# Tuning a minibinder against an Azotobacter-group adhesin

The target is an adhesin from the Azotobacter group, possibly a single domain of it. The binder is a 72-residue miniprotein with four strands and a helix.

Target sequence: MALMALLFSAGTLADNDIRLRNMQLITMSHKTYLQGTGVNISGHDLENVAIDLDILKAGQVVGSRIAEARAIGADEAWRIWLPIDIAGSDGFRVRNIRSTRATSEGTAAH

Starting binder: EEEKIEKRLLYEFNYKGARYIAFEIRRKVGNEIKYRYKLIRIKGSKKSSIVMDSNAPPEDVLPTLFKELNEL

The site centres on the target strand running from Glu76 to Trp81, which pairs with the binder's fourth strand. The binder's helix lies against target Arg79, Thr37 and Arg21, while its other strands reach target Arg70, Ala71 and Glu76.

All structures and binding effects described here are predicted by computation rather than measured. Each mutant is made from, and compared with, the template, meaning the best binder so far. Mutations are always in the binder.

## Mutant 1

What happens on changing threonine 64 to arginine and glutamate 68 to serine? Both helix residues rest against target Arg79. Glu68 also forms a salt bridge with it and a hydrogen bond to target Thr37.

Result: The mutant scores far below the template. Ser68 hydrogen-bonds to target Arg79, but the salt bridge is gone and Arg64 brings a positive charge close by. Trading attraction for repulsion is the likely cost.

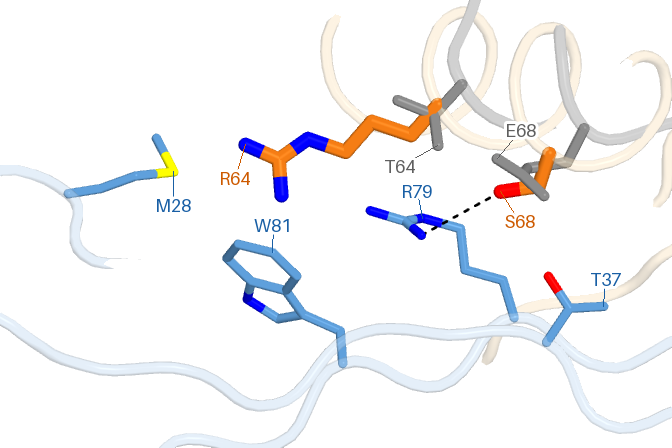
Threonine 64 to arginine and glutamate 68 to serine near target Thr37, Arg79 and Trp81, with old side chains gray, new ones orange and target residues blue. These views use one predicted model apiece and draw its polar contacts as dashes; the text goes by what most predictions agree on, which may be fewer bonds.

## Mutant 2

What about valine 51 to isoleucine with glutamate 68 to aspartate? Val51 pairs with the target backbone and touches target Glu76 and Trp78, while Glu68 engages target Thr37 and Arg79.

Result: The modelled interface deteriorates sharply. Ile51 keeps the strand pairing but loses target Glu76, and Asp68 has no lasting target contact. The shorter acid may fail to reach, though either mutation could be responsible.

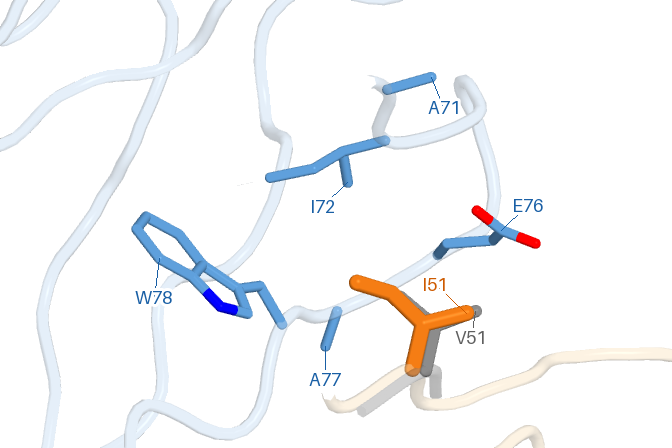
Valine 51 to isoleucine, beside target Glu76, Ala77 and Trp78.

## Mutant 3

How does the binder respond to changing lysine 38 to arginine and methionine 52 to phenylalanine? Lys38, on the third strand, forms a salt bridge with target Glu76. Met52, on the fourth, lies against target Arg79 and Trp81.

Result: The pair is expected to enhance affinity, and both mutations enter the template. Each new residue keeps the same partners, although binder Glu3 loses its salt bridge to target Arg70. An aromatic ring may suit the flat faces of arginine and tryptophan, and Arg38 offers more hydrogen-bond donors, but their contributions cannot be separated.

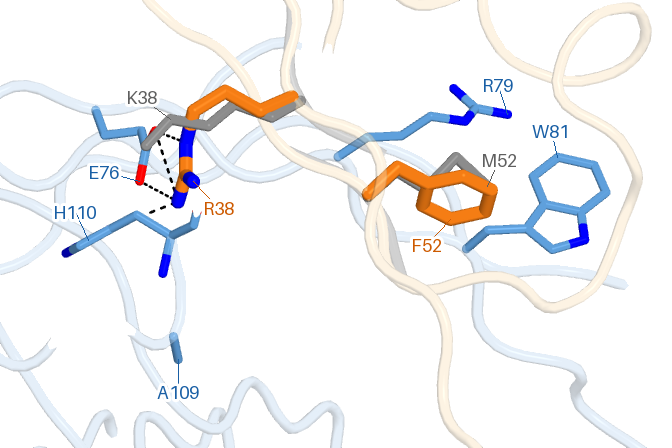
Lysine 38 to arginine and methionine 52 to phenylalanine, with target Glu76, Arg79 and Trp81.

## Mutant 4

What follows from isoleucine 5 to methionine plus leucine 65 to aspartate? Ile5, on the first strand, has no stable target contact, and Leu65, in the helix, leans on target Arg79.

Result: This mutant falls far below the template, and its position on the target cannot be predicted reliably. A charge in place of leucine might disturb helix packing, but there are no dependable contacts to confirm it.

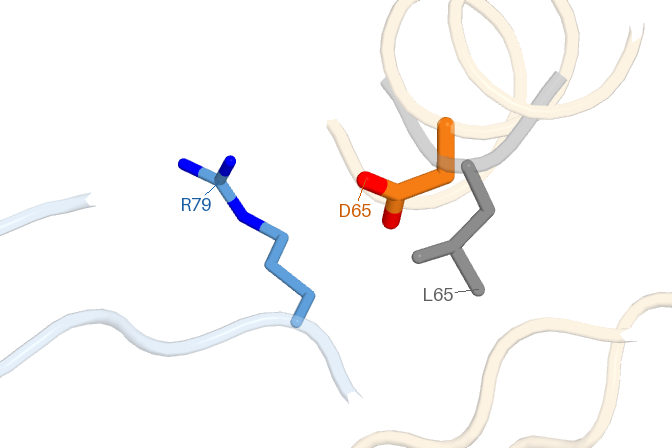
Leucine 65 to aspartate near target Arg79, with the mutant overlaid on the template's pose.

## Mutant 5

What does returning arginine 38 to lysine do alongside glutamate 71 to tyrosine? Arg38 pairs with target Glu76, and Glu71, at the helix end, makes a backbone hydrogen bond to target Arg21.

Result: Predicted affinity drops steeply. Lys38 keeps the salt bridge, whereas Tyr71 only grazes target Arg21. Losing both a hydrogen bond and an acid near that arginine probably hurts, and the lysine may contribute.

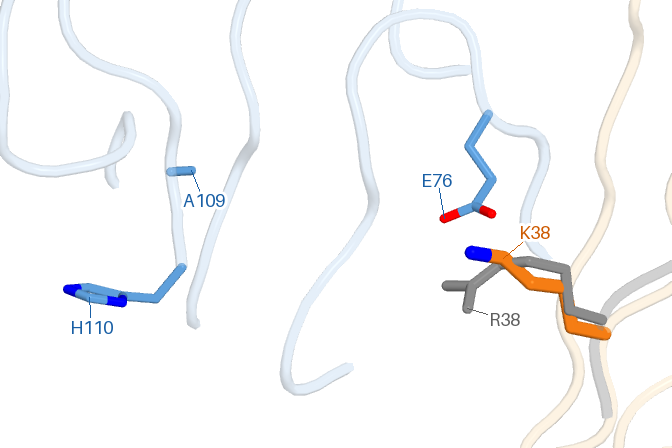
Arginine 38 to lysine, with target Glu76, Ala109 and His110.

## Mutant 6

Does changing isoleucine 21 to leucine matter? This residue on the binder's second strand makes no persistent contact with the target.

Result: The mutant scores above the template and replaces it. Leu21 has no persistent target contact either, so the interface does not explain the gain. A better fit within the binder's own fold is one possibility.

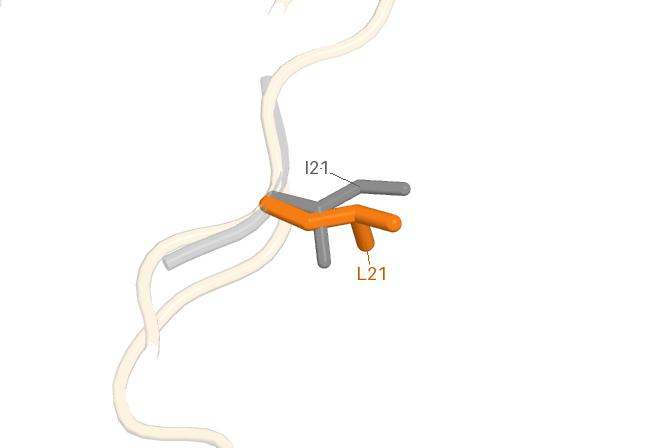
Isoleucine 21 to leucine, with no target residue near enough to show.

## Mutant 7

How do arginine 27 to glycine and glutamate 68 to valine fare? Arg27, on the second strand, touches target Arg70 despite their like charges, and Glu68 holds its salt bridge to target Arg79.

Result: The modelled interface deteriorates greatly. Gly27 loses touch with the target, Val68 meets Arg79 without a complementary charge, and binder Thr64 and Leu65 come away from that arginine. The missing salt bridge, a strand loosened by glycine, or both may outweigh any relief from repulsion.

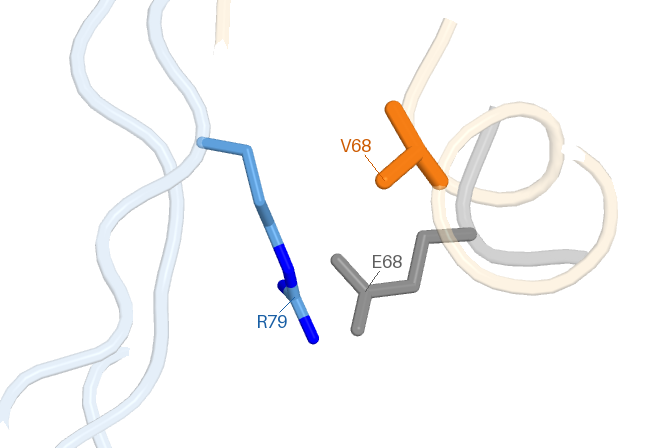
Glutamate 68 to valine beside target Arg79, with the template overlaid on the mutant's pose.

## Mutant 8

What is the effect of glutamate 24 to lysine and glutamate 32 to lysine? These residues sit on the second and third strands, and neither has a regular target partner.

Result: The modelled interface improves, and both lysines are carried forward. Neither engages the target directly, but binder Arg36 gains a hydrogen bond to the backbone of target Arg70, and binder Ile50 now meets target Trp78. The benefit seems indirect, perhaps arising from the binder's altered charge.

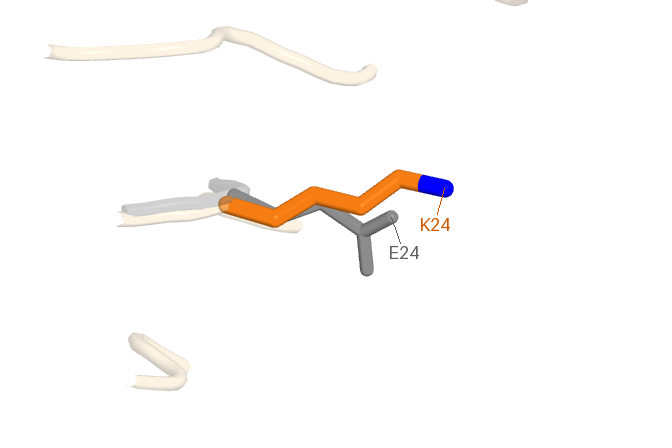
Glutamate 24 to lysine, with no target residue within drawing range.

## Mutant 9

Where do isoleucine 50 to leucine and leucine 72 to glutamate lead? Ile50, on the fourth strand, contacts target Ala77 and Trp78. The terminal Leu72 brushes target Arg21, Thr37, Val39 and Ala77.

Result: The pair is expected to reduce affinity substantially. Leu50 keeps the same partners, Glu72 finds none, and binder Arg36 and Glu68 lose their snug fit against target His110 and Arg79, respectively. The terminus may prefer a hydrophobic residue, or the strand may prefer isoleucine's shape.

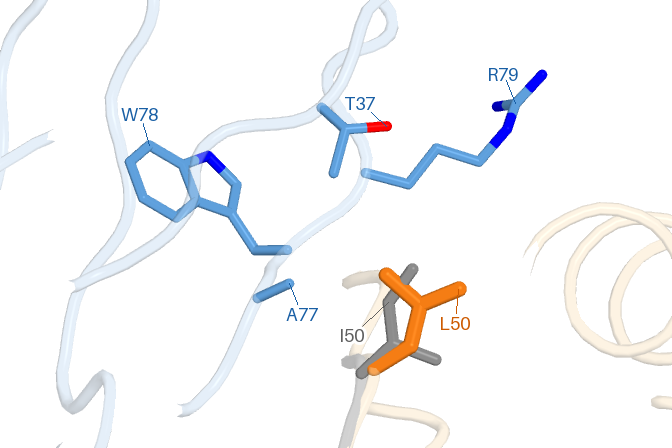
Isoleucine 50 to leucine, among target Thr37, Ala77, Trp78 and Arg79.

## Mutant 10

What comes of changing aspartate 53 to glycine alone? Asp53, on the fourth strand, has only glancing contact with target Arg70.

Result: It scores far below the template. Gly53 loses that contact, and binder Arg36 loses its hydrogen bonds to the backbone of target Arg70 and Ala71. New contacts, including a salt bridge from binder Glu71 to target Arg21, do not compensate. Glycine plausibly loosens the pairing strand and lets the interface shift.

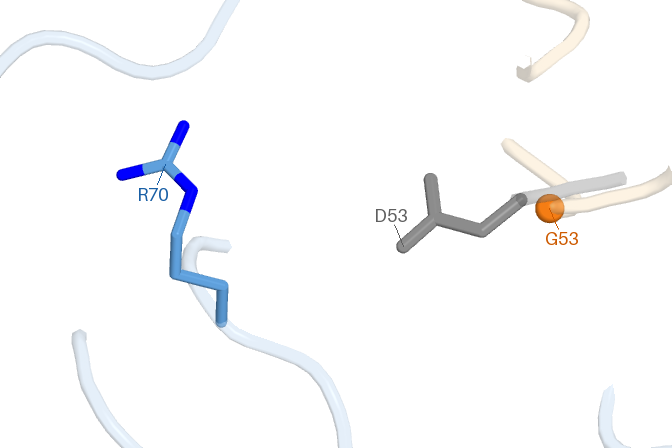
Aspartate 53 to glycine, next to target Arg70.

## Mutant 11

How does the site receive serine 49 to tyrosine with threonine 64 to tryptophan? Ser49, on the fourth strand, hydrogen-bonds to target Glu76 and pairs with the backbone of target Ala77. Thr64 touches target Arg79.

Result: The mutant ranks far beneath the template, with no trustworthy bound arrangement. Either large ring might crowd a closely fitted interface, though this remains an inference.

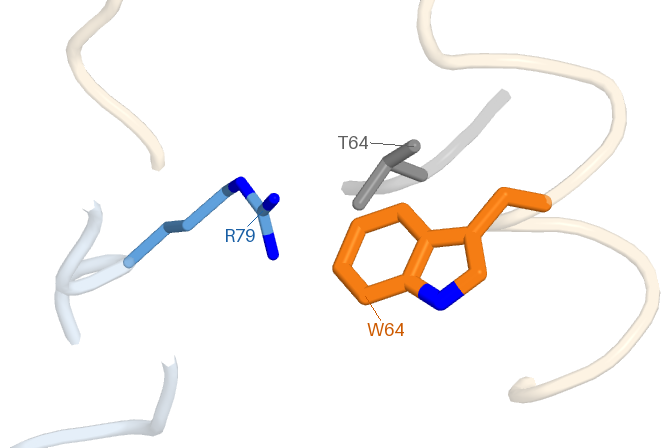
Threonine 64 to tryptophan near target Arg79, with the mutant placed on the template's pose.

## Mutant 12

What about reverting phenylalanine 52 to methionine while changing threonine 64 to isoleucine? Both residues contact target Arg79, and Phe52 also reaches target Trp81.

Result: The mutant scores below the template. Both positions keep their partners, but binder Ile50 loses target Trp78, and binder Glu71 loses its hydrogen bond to target Arg21. This fits a preference for a ring at binder position 52 without isolating it.

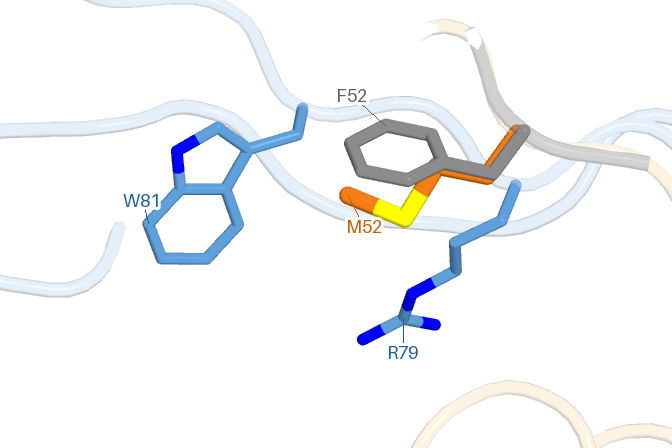
Phenylalanine 52 to methionine, beside target Arg79 and Trp81.

## Mutant 13

And if phenylalanine 52 to methionine comes with glutamate 68 to aspartate? Phe52 lies against target Arg79 and Trp81, while Glu68 bonds to target Thr37 and Arg79.

Result: A large reduction in affinity is expected, and no binding mode is predicted with confidence. Mutant 12 carries the same methionine and suffers less, which points toward the shortened acid, as mutant 2 also suggests.

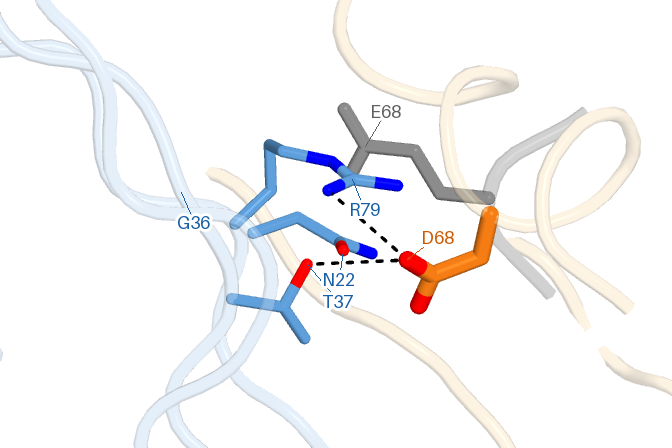
Glutamate 68 to aspartate, with target Asn22, Gly36, Thr37 and Arg79.

## Mutant 14

What does shortening isoleucine 50 to valine and glutamate 71 to aspartate do? Ile50 touches target Ala77 and Trp78, and Glu71 has its backbone hydrogen bond to target Arg21.

Result: The modelled interface deteriorates. All these contacts survive, and binder Leu72 even settles against target Ala77, so they do not explain the decline. Valine buries less surface and aspartate is less suited to helices, either of which might matter.

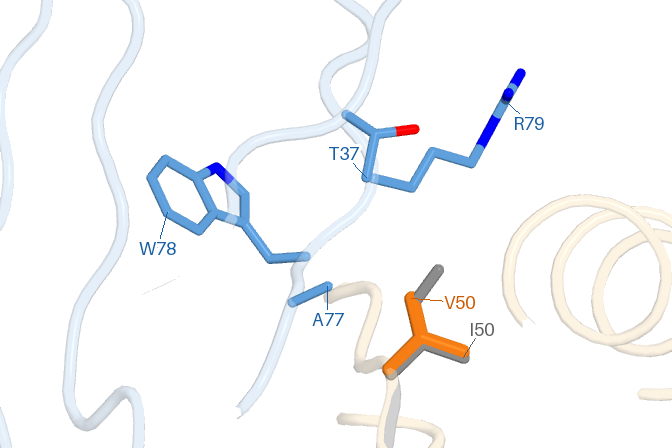
Isoleucine 50 to valine, among target Thr37, Ala77, Trp78 and Arg79.

## Mutant 15

How do arginine 36 to lysine and leucine 65 to phenylalanine compare with the template? Arg36, on the third strand, hydrogen-bonds to the backbone of target Arg70, Ala71 and His110, despite the nearby charge of Arg70. Leu65 rests against target Arg79.

Result: The mutant scores much lower, and its placement on the target is uncertain. Lysine probably cannot reproduce arginine's spread of hydrogen bonds, and phenylalanine may fit poorly in the space leucine leaves.

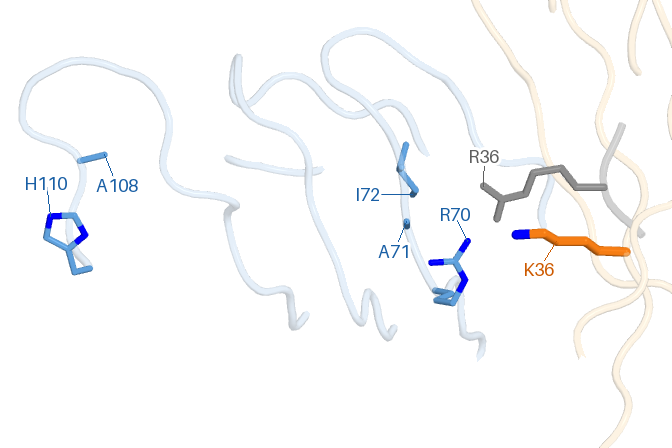
Arginine 36 to lysine, near target Arg70, Ala71 and His110.

## Mutant 16

What happens with serine 49 to asparagine on its own? Ser49 nestles against target Glu76, hydrogen-bonds to it and shares a backbone hydrogen bond with target Ala77.

Result: The mutation is expected to reduce affinity greatly, and no reliable complex emerges. Asparagine is polar too, so size or geometry is the likelier problem. A tight space would also be consistent with the tyrosine in mutant 11.

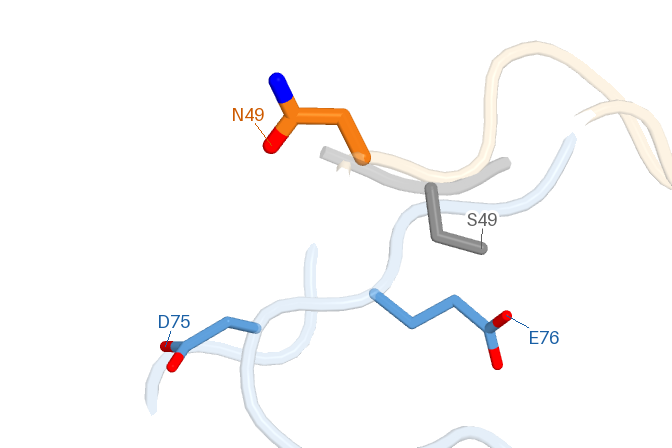
Serine 49 to asparagine near target Asp75 and Glu76, with the mutant superimposed on the template's pose.

## What does this target want from a binder?

The best design is mutant 8, which scores far above the start and has a confidently predicted interface. It carries isoleucine 21 to leucine, glutamate 24 to lysine, glutamate 32 to lysine, lysine 38 to arginine and methionine 52 to phenylalanine.

Final binder: EEEKIEKRLLYEFNYKGARYLAFKIRRKVGNKIKYRYRLIRIKGSKKSSIVFDSNAPPEDVLPTLFKELNEL

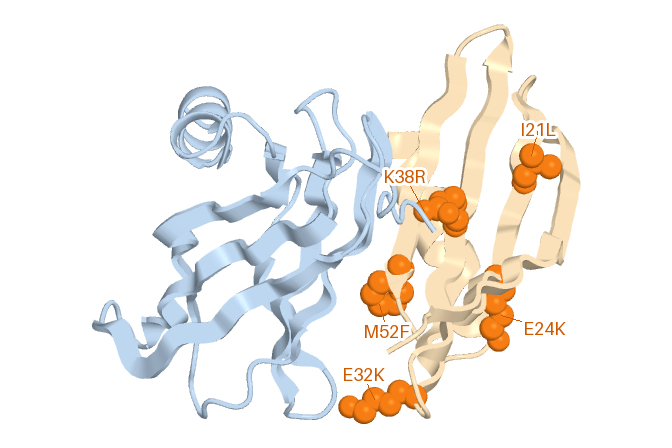
The final complex, with the target pale blue, the binder pale orange and side chains that differ from the start as orange spheres.

The predictions favor a binder strand that pairs with the backbone of target Ala77 and Arg79. Along it, they favor a small serine at 49, branched hydrophobic residues in Ile50 and Val51, and probably an aromatic ring at 52 against target Arg79 and Trp81.

On the binder's helix, they favor Thr64, Leu65 and Glu68 around target Arg79, with glutamate apparently supplying both charge and reach. Binder Glu71 and Leu72 complete the edge near target Arg21. Arginines at binder positions 36 and 38 suit the target's backbone oxygens and Glu76, and both lie against target His110. Away from the interface, binder Leu21 and the pair Lys24 and Lys32 are preferred.

Single mutations give the clearest warnings, against asparagine at binder position 49 and glycine at 53. With less certainty about each position, the paired mutations argue against shortening or neutralizing Glu68, placing bulk or positive charge at 64, replacing Arg36 or Leu65, and putting an acid at 72.